# Editing a nanobody against a Geminicoccus metallopeptidase family protein

The target is a metallopeptidase family protein from Geminicoccus.

Target sequence: MDERGWFPPSADDIVRIGQEVLADLPEPFRSPLRDVPIIVQELAGDDLVREMQLENPYDLTGLYAGTPVGLQESREIGSQPDMIFLFRQAILAEWCETDVDFENLVRNVLIHEIAHHFGWSDEDIERVEFG

Starting nanobody, numbered sequentially along the chain: EVQLVESGGGLVQPGGSLTLSCAASGSISGIFMLAWYRQAPGKKRELVAGIYGDGSTLYMDSVKGRFTISRDNAKNSVYLQMNSLRAEDTAVYYCTAIKVDLGLNNLHPYWGQGTLVTVSS

Folding the sequences together gives this model.
């Protein structure tokens, strides 16, 4: 009886997948994100729900924490001590509602949050998604 | 907008202890997480420990069991108690506040100036 295929992905699984996604990004997107920590929480807490004015904590799958906004955004970021938060229960819920592969779902959540933070164009996103 | 002032750094012998403090001022509402980062000579800055609004904590493996992060909401302060210090803990330690930005629907870090910790015989 193979029980391992029946357990939902763990927080450590999500961290591993997310780190692989960042490492596999094509340049020039990979270098600014090298070694950005991925921090997994189970679900957005009450404080975050209130501060972000969410209707449902399950609507929040990820957030990017990066360099404070200056006069102009910069797309040529050197090493910045940014962080990425992923919310496991929200990601699992979306996975159960769709037929997307779990690793691809984590990838899409990450790319979406990063793209919004850096202001990537549709062309940039296509390069990252399709190589 | 958030100002963070670290203190408590200094020279300490291996096996010793040190407490770092960080006082937050300015626009301190909406802080999602307070954290300590460090940067050793010739290395990149790395996360050391964090504490969320609900009091839950996060530690890097290399400091688990030796370092303790705590906060005092009445003083708007965060602390890093560092015990059993080793030479590899030598670094500039930075206090960080991670705030929600409603306008951009994301999180923004604010950084202190850093305080130097040297562990040497």
């Amino acid at each position: 009886m193979d029980e391992r295929g029946w357990f939902p992905p763990s927080a450590d699984d999500i961290v591993r997948i997310g780190q692989e996604v960042l490492a596999d990004l094509p340049e020039p997107f990979r270098s600014p994100l090298r070694d950005v920590p991925i921090i997994v929480q189970e679900l957005a807490g009450d404080d975050l729900v209130r501060e972000m004015q969410l209707e449902n904590p399950y609507d929040l799958t990820g957030l990017y924490a990066g360099t404070p906004v200056g006069l102009q955004e910069s797309r040529e970021i050197g090493s910045q001590p940014d962080m990425i938060f992923l919310f496991r229960q929200a990601i699992l819920a979306e996975w159960c509602e769709t037929d997307v592969d779990f690793e691809n779902l984590v990838r899409n959540v990450l790319i979406h949050e990063i793209a919004h933070h850096f202001g990537w164009s549709d062309e940039d996103i296509e390069r990252v998604e399709f190589g | 907008e958030v100002q963070l002032v670290e203190s408590g750094g200094g020279l300490v012998q291996p096996g010793g202890s040190l407490t770092l403090s960080c006082a937050a001022s300015g626009s301190i509402s909406g802080i999602f997480m307070l954290a300590w980062y460090r940067q050793a000579p010739g290395k990149k800055r790395e996360l050391v420990a964090g504490i969320y609004g609900d009091g839950s904590t996060l530690y890097m493996d290399s400091v688990k069991g030796r370092f303790t992060i705590s906060r005092d909401n009445a003083k708007n302060s965060v602390y890093l108690q560092m015990n059993s210090l080793r030479a590899e803990d030598t670094a500039v330690y930075y206090c960080t506040a991670i705030k929600v930005d409603l306008g951009l629907n994301n999180l923004h870090p604010y950084w202190g100036q850093g305080t130097l910790v040297t562990v040497s015989s």

All structures and binding effects described here are computed, not measured.

## P109K

Problem: Does the P109K variant enhance predicted binding to the target?

Solution: No, it reduces predicted binding. In the binder's CDR3, rigid Pro109 becomes a flexible, positively charged lysine. Neither design can be placed reliably on the target, so no contact explains the loss. The starting design remains the parent, the best design so far and the base for the next edit.

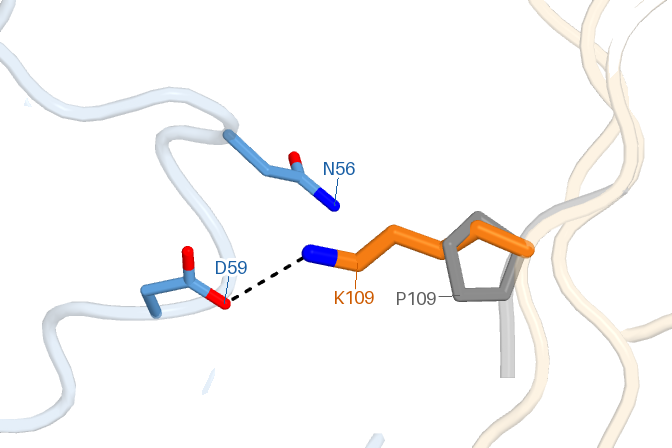
P109K near target Asn56 and Asp59, with the old binder laid onto the new pose, the old side chain gray, the new one orange and target residues blue. The close-ups each come from a single predicted structure, whose polar contacts are dashed; the text goes by what most predictions agree on, which may be fewer bonds.

## F32P/Y52L/V100P

Problem: Does F32P/Y52L/V100P represent an improvement in modelled binding?

Solution: No, it is a predicted regression, and the parent stays. The binder loses aromatic rings in CDR1 and CDR2 and gains prolines in CDR1 and CDR3. Proline restricts the backbone and removes a hydrogen-bond donor, but with three edits and no dependable pose, the cause is unresolved.

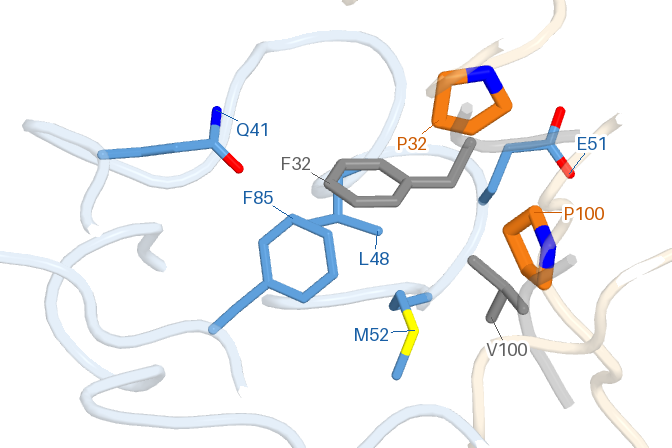
V100P and F32P, with target Gln41, Leu48, Glu51, Met52 and Phe85.

## G53N/N105S/L107F

Problem: What effect does G53N/N105S/L107F have on computed affinity?

Solution: Computed affinity decreases, and the edits are dropped. The binder's CDR2 trades a flexible glycine for asparagine, while CDR3 takes a shorter polar residue at 105 and an aromatic ring at 107. The binding geometry stays uncertain, and the three effects cannot be separated.

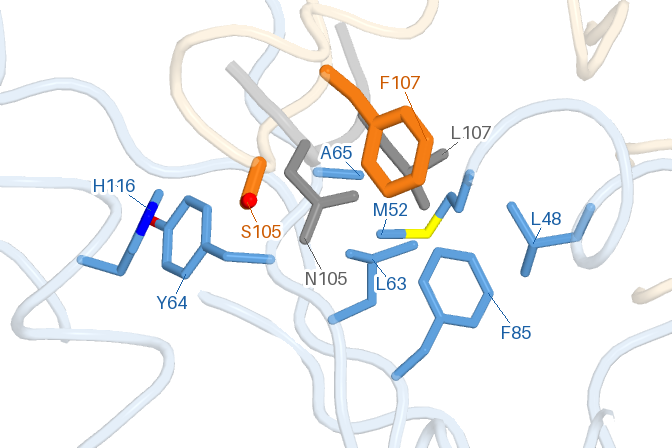
L107F and N105S, with target Met52, Leu63, Ala65, Phe85 and His116.

## L107I

Problem: After the L107I edit, does predicted binding go down?

Solution: Yes, it goes down in the prediction, so the binder keeps Leu107. Isoleucine preserves the size and hydrophobicity of this CDR3 residue but branches closer to the backbone. Shape may therefore matter here, although there is no trustworthy pose to show how.

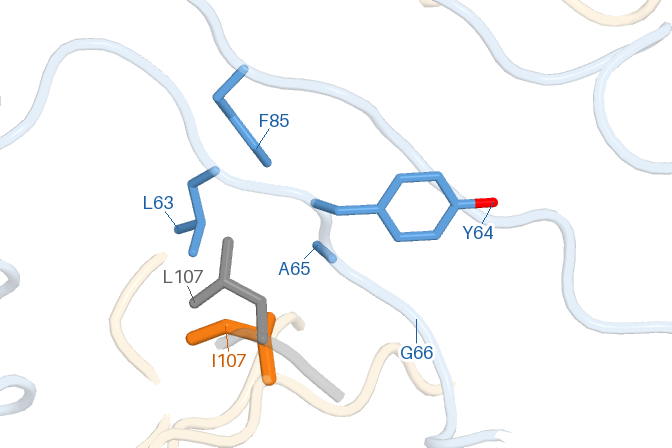
L107I, with target Leu63, Tyr64, Ala65, Gly66 and Phe85.

## F32L

Problem: Does the F32L variant clear the bar of at least matching the parent?

Solution: No, its predicted binding falls short, and Phe32 stays in the binder's CDR1. Leucine is still hydrophobic but lacks the broad, flat ring. That surface may be useful, though neither model is certain enough to identify a partner for it.

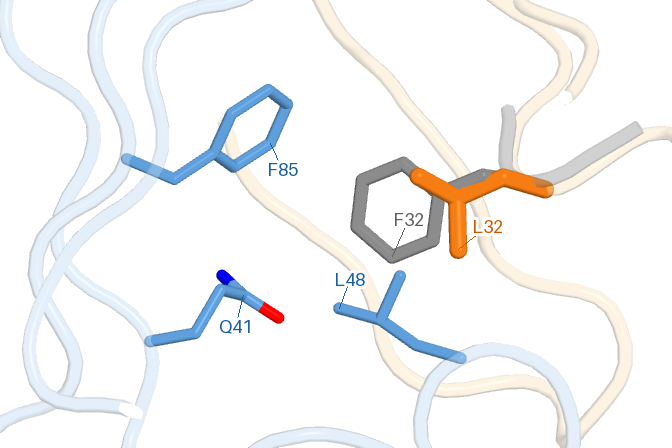
F32L, with target Gln41, Leu48 and Phe85.

## L107F

Problem: Were the binder to carry L107F alone, how would it fare against the parent?

Solution: It is predicted to fare worse, so the parent stands. Separated from G53N and N105S, the larger CDR3 side chain is unfavorable by itself in this background. The binder still has no settled placement, so contacts offer no explanation.

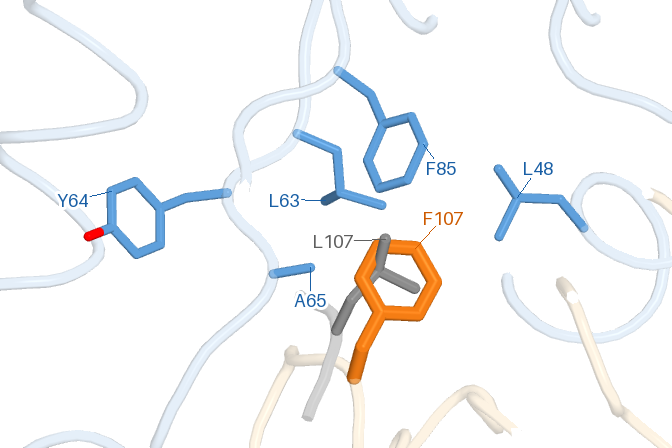
L107F, with target Leu48, Leu63, Tyr64, Ala65 and Phe85.

## L58R/K99E/V100P

Problem: Does L58R/K99E/V100P enhance modelled binding?

Solution: No, it weakens modelled binding and is discarded. The binder swaps a hydrophobic CDR2 residue for a positive one, reverses a CDR3 charge and stiffens the adjacent backbone. V100P has now appeared in two losing variants, but never alone, and no reliable interface singles it out.

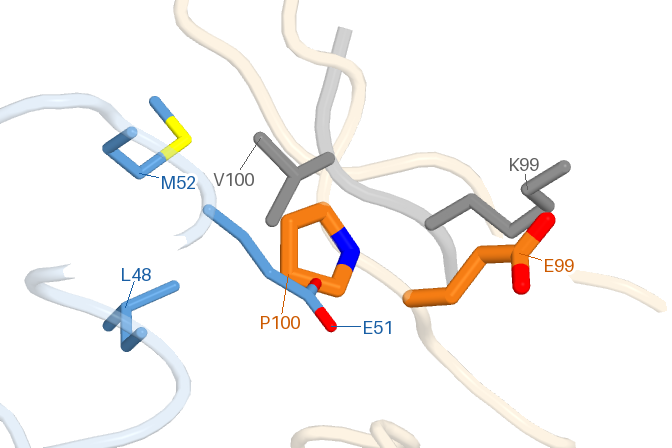
V100P and K99E, with target Leu48, Glu51 and Met52.

## G30N

Problem: Is G30N an improvement in predicted binding?

Solution: No, the prediction is a step backward, and the binder retains Gly30. Asparagine adds a polar side chain to CDR1 and narrows its backbone options. The loop may need glycine's small size or flexibility, but the pose is too uncertain to tell.

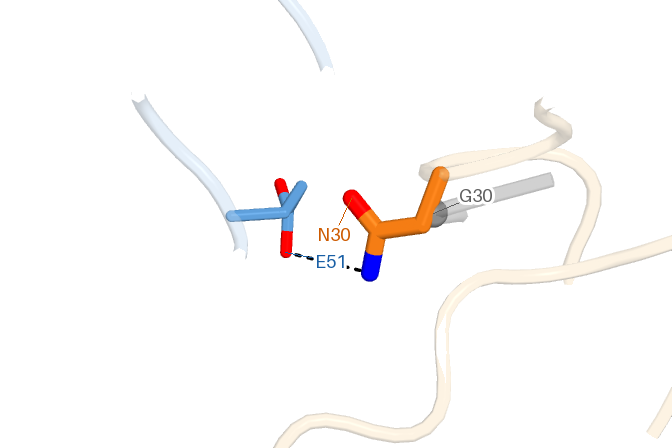
G30N, with target Glu51.

## L102D

Problem: How does L102D affect expected affinity for the target?

Solution: Expected affinity decreases, leaving the parent unchanged. A hydrophobic residue in the binder's CDR3 becomes short and negatively charged. Aspartate is costly to bury and might be repelled by this acidic target, although no credible pose supports either explanation.

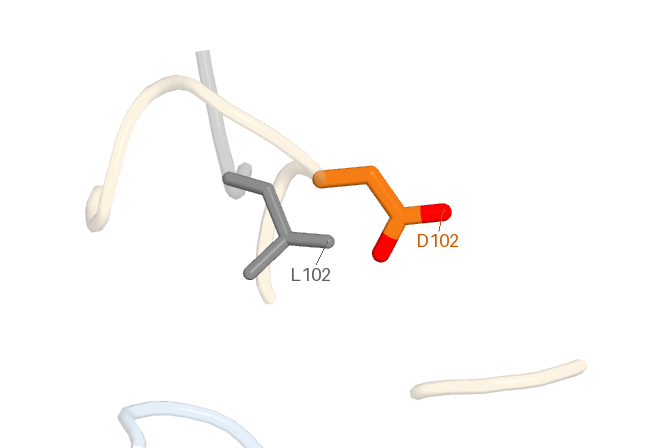
L102D, with the old binder laid onto the new pose and no target residue close enough to be drawn.

## P109L

Problem: After the P109L edit, does predicted binding go down?

Solution: No, predicted binding rises sharply, and this variant becomes the parent. With Pro109 the binder has no dependable pose; with Leu109 it does. This CDR3 leucine lies against target Ala65, Gly66 and Met83, all in strands, and the loop residue Asp82. Its backbone also forms a hydrogen bond with the backbone of target Gly66.

Proline lacks an amide hydrogen and suits strand pairing poorly, so replacing it plausibly lets CDR3 pair with the target strand. Yet lysine also restores that hydrogen, and P109K loses. The likely requirement is both an available backbone and a hydrophobic side chain that suits the alanine and methionine opposite.

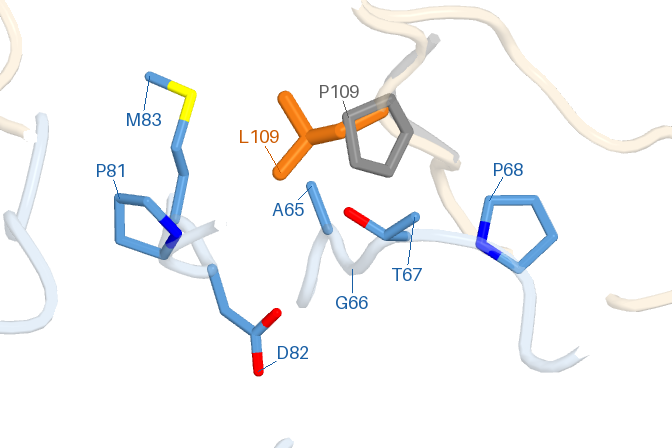
P109L, with target Ala65, Gly66, Thr67, Pro68, Pro81, Asp82 and Met83.

## N105R

Problem: Is the N105R variant at least as good as the parent, which now carries P109L?

Solution: Yes, it surpasses the parent in predicted binding and replaces it. In the binder's CDR3, Asn105 rests against target Met52, whereas Arg105 only grazes target Met52, Leu63 and His116. Binder framework residues Lys44 and Arg45 also lose their packing against target Gly78 and Ser79, respectively.

These contacts do not explain the gain. A positive charge may complement the target's overall negative charge, but no salt bridge from Arg105 appears.

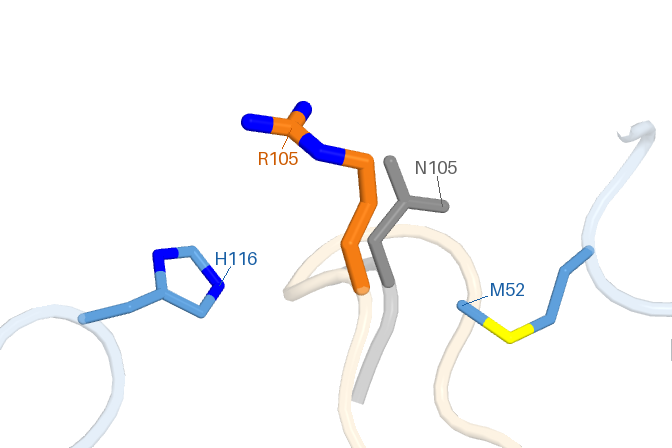
N105R, with target Met52 and His116.

## F32Y/D101N/H108D

Problem: Were the binder to carry F32Y/D101N/H108D, how would it compare with the parent?

Solution: It is predicted to bind better, and all three edits pass into the new parent. In CDR1, Tyr32 keeps phenylalanine's packing against target Leu48 and Phe85 and adds a hydrogen bond to target Gln41. Tyrosine suits such a site, where a hydrophobic patch borders a polar side chain.

In CDR3, residue 101 makes no lasting target contact before or after, and Asp108 sits against target Pro68 as histidine does. The packing of binder Lys44 and Arg45 returns, and framework Leu47 now meets target Ile39. The new hydrogen bond is an attractive explanation, but no variant isolates it.

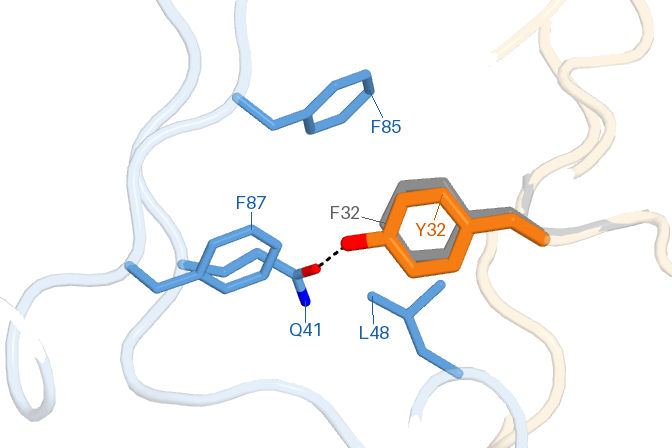
F32Y, with target Gln41, Leu48, Phe85 and Phe87.

## L107F on the current parent

Problem: Does L107F enhance predicted binding in this background?

Solution: No, predicted binding is about the same, so Leu107 stays. Both residues contact target Leu63, Ala65 and Phe85 and form backbone hydrogen bonds with target Tyr64 and Gly66. Phenylalanine additionally reaches target Leu48.

Meanwhile, the hydrogen bond to target Gln41 passes from binder Tyr32 to Tyr52, and binder Leu47 leaves target Ile39. Gains and losses may cancel. The same edit is unfavorable in the starting design, so its effect depends on the surrounding sequence.

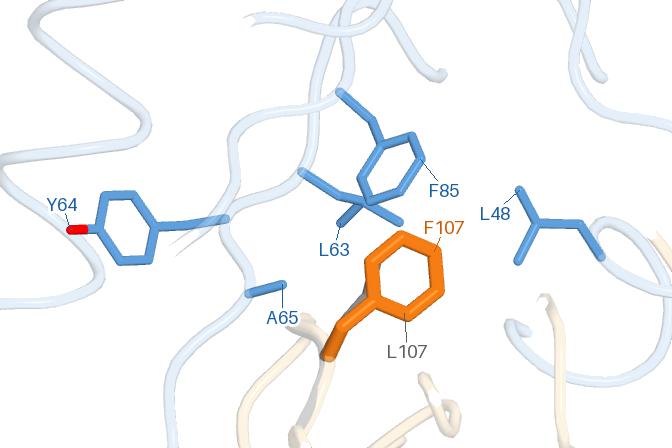
L107F, with target Leu48, Leu63, Tyr64, Ala65 and Phe85.

## M33F

Problem: Does M33F represent an improvement in modelled binding?

Solution: No, modelled binding is neither clearly better nor worse, and the parent is kept. In the binder's CDR1, Met33 touches target Phe85, while Phe33 also covers target Ile39 and Met83, fitting hydrophobic partners for a ring. Binder Ile98 gains contact with target Ala65.

However, the binder's framework loses the packing of Lys44 and the backbone hydrogen bond of Arg45, both with target Gly78, along with the hydrogen bond from Trp111 to target Thr67. These losses may offset the broader local packing.

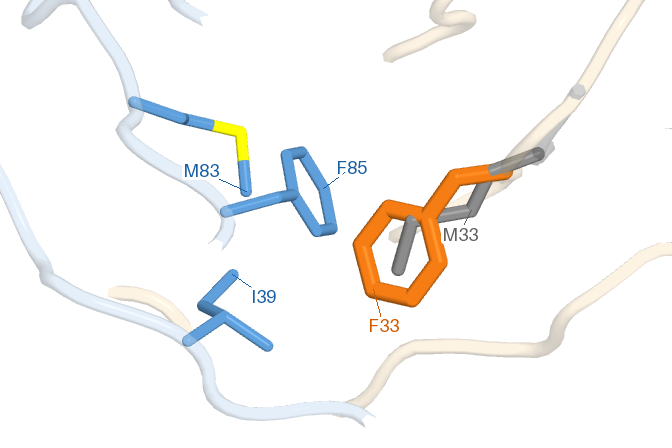
M33F, with target Ile39, Met83 and Phe85.

## L107Y

Problem: What does L107Y do to computed affinity?

Solution: Computed affinity falls steeply, and the edit is rejected. The parent's Leu107 nestles against target Leu63, Ala65 and Phe85 while its backbone pairs with the target strand. With tyrosine, the binder can no longer be placed reliably.

Phenylalanine is tolerated in this same parent, which points to tyrosine's hydroxyl group. It may crowd the site or be buried without a hydrogen-bond partner, though no dependable structure confirms either.

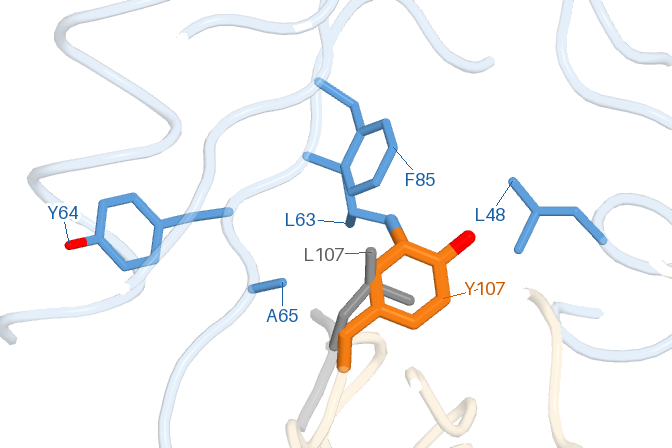
L107Y, with target Leu48, Leu63, Tyr64, Ala65 and Phe85.

## G30K

Problem: After the G30K edit, does predicted binding go down?

Solution: Yes, predicted binding drops by a large margin, and the parent stays. Binder Gly30 only brushes Glu51 on a target helix; lysine packs against it, but no salt bridge appears despite their opposite charges. Binder Lys44 loses its packing and Arg45 its backbone hydrogen bond with target Gly78, although Lys44 also escapes the like charge of target Arg34.

M33F loses the same Gly78 contacts without a clear penalty, so they hardly explain this drop. Since G30N also loses, CDR1 may depend on glycine's compactness or backbone freedom.

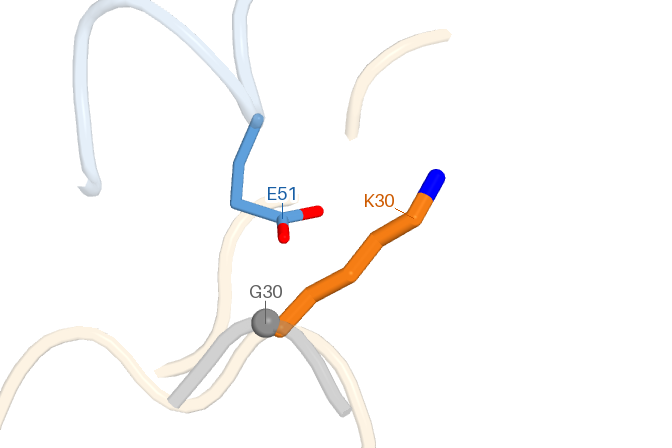
G30K, with target Glu51.

## F32Y/D101N/N105R/H108D/P109L

The best design overall carries these five edits. It is predicted to bind far better than the start, with a confidently modelled interface.

Final sequence: EVQLVESGGGLVQPGGSLTLSCAASGSISGIYMLAWYRQAPGKKRELVAGIYGDGSTLYMDSVKGRFTISRDNAKNSVYLQMNSLRAEDTAVYYCTAIKVNLGLRNLDLYWGQGTLVTVSS

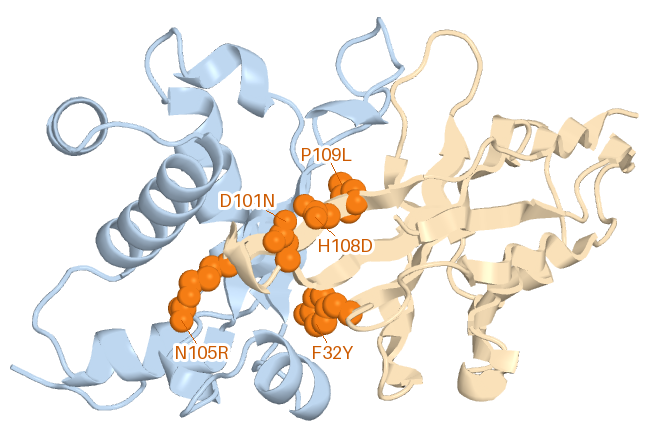
The whole final complex, with the target pale blue, the binder pale orange and side chains that differ from the start as orange spheres.

## What this target wants from a binder

The predictions favor a CDR3 that pairs its backbone with target Tyr64 and Gly66 and lays hydrophobic side chains over target Leu63, Ala65, Met83 and Phe85. Leucines at binder positions 107 and 109 do both jobs, with phenylalanine tolerated at 107 in the final background. In CDR1, they favor an aromatic residue at 32, where tyrosine can also bond to target Gln41, methionine or phenylalanine at 33, and glycine at 30. Arginine is preferred to asparagine at 105, for reasons the contacts leave open.

The binder's framework extends the modelled interface, with Tyr37, Lys44, Arg45 and Trp111 engaging the target loop from Gly78 to Pro81, so added packing should be weighed against contacts lost there. The predictions argue against proline or lysine at binder position 109, tyrosine at 107, and asparagine or lysine at 30. At least in the starting background, they also disfavor isoleucine at 107, leucine at 32 and aspartate at 102.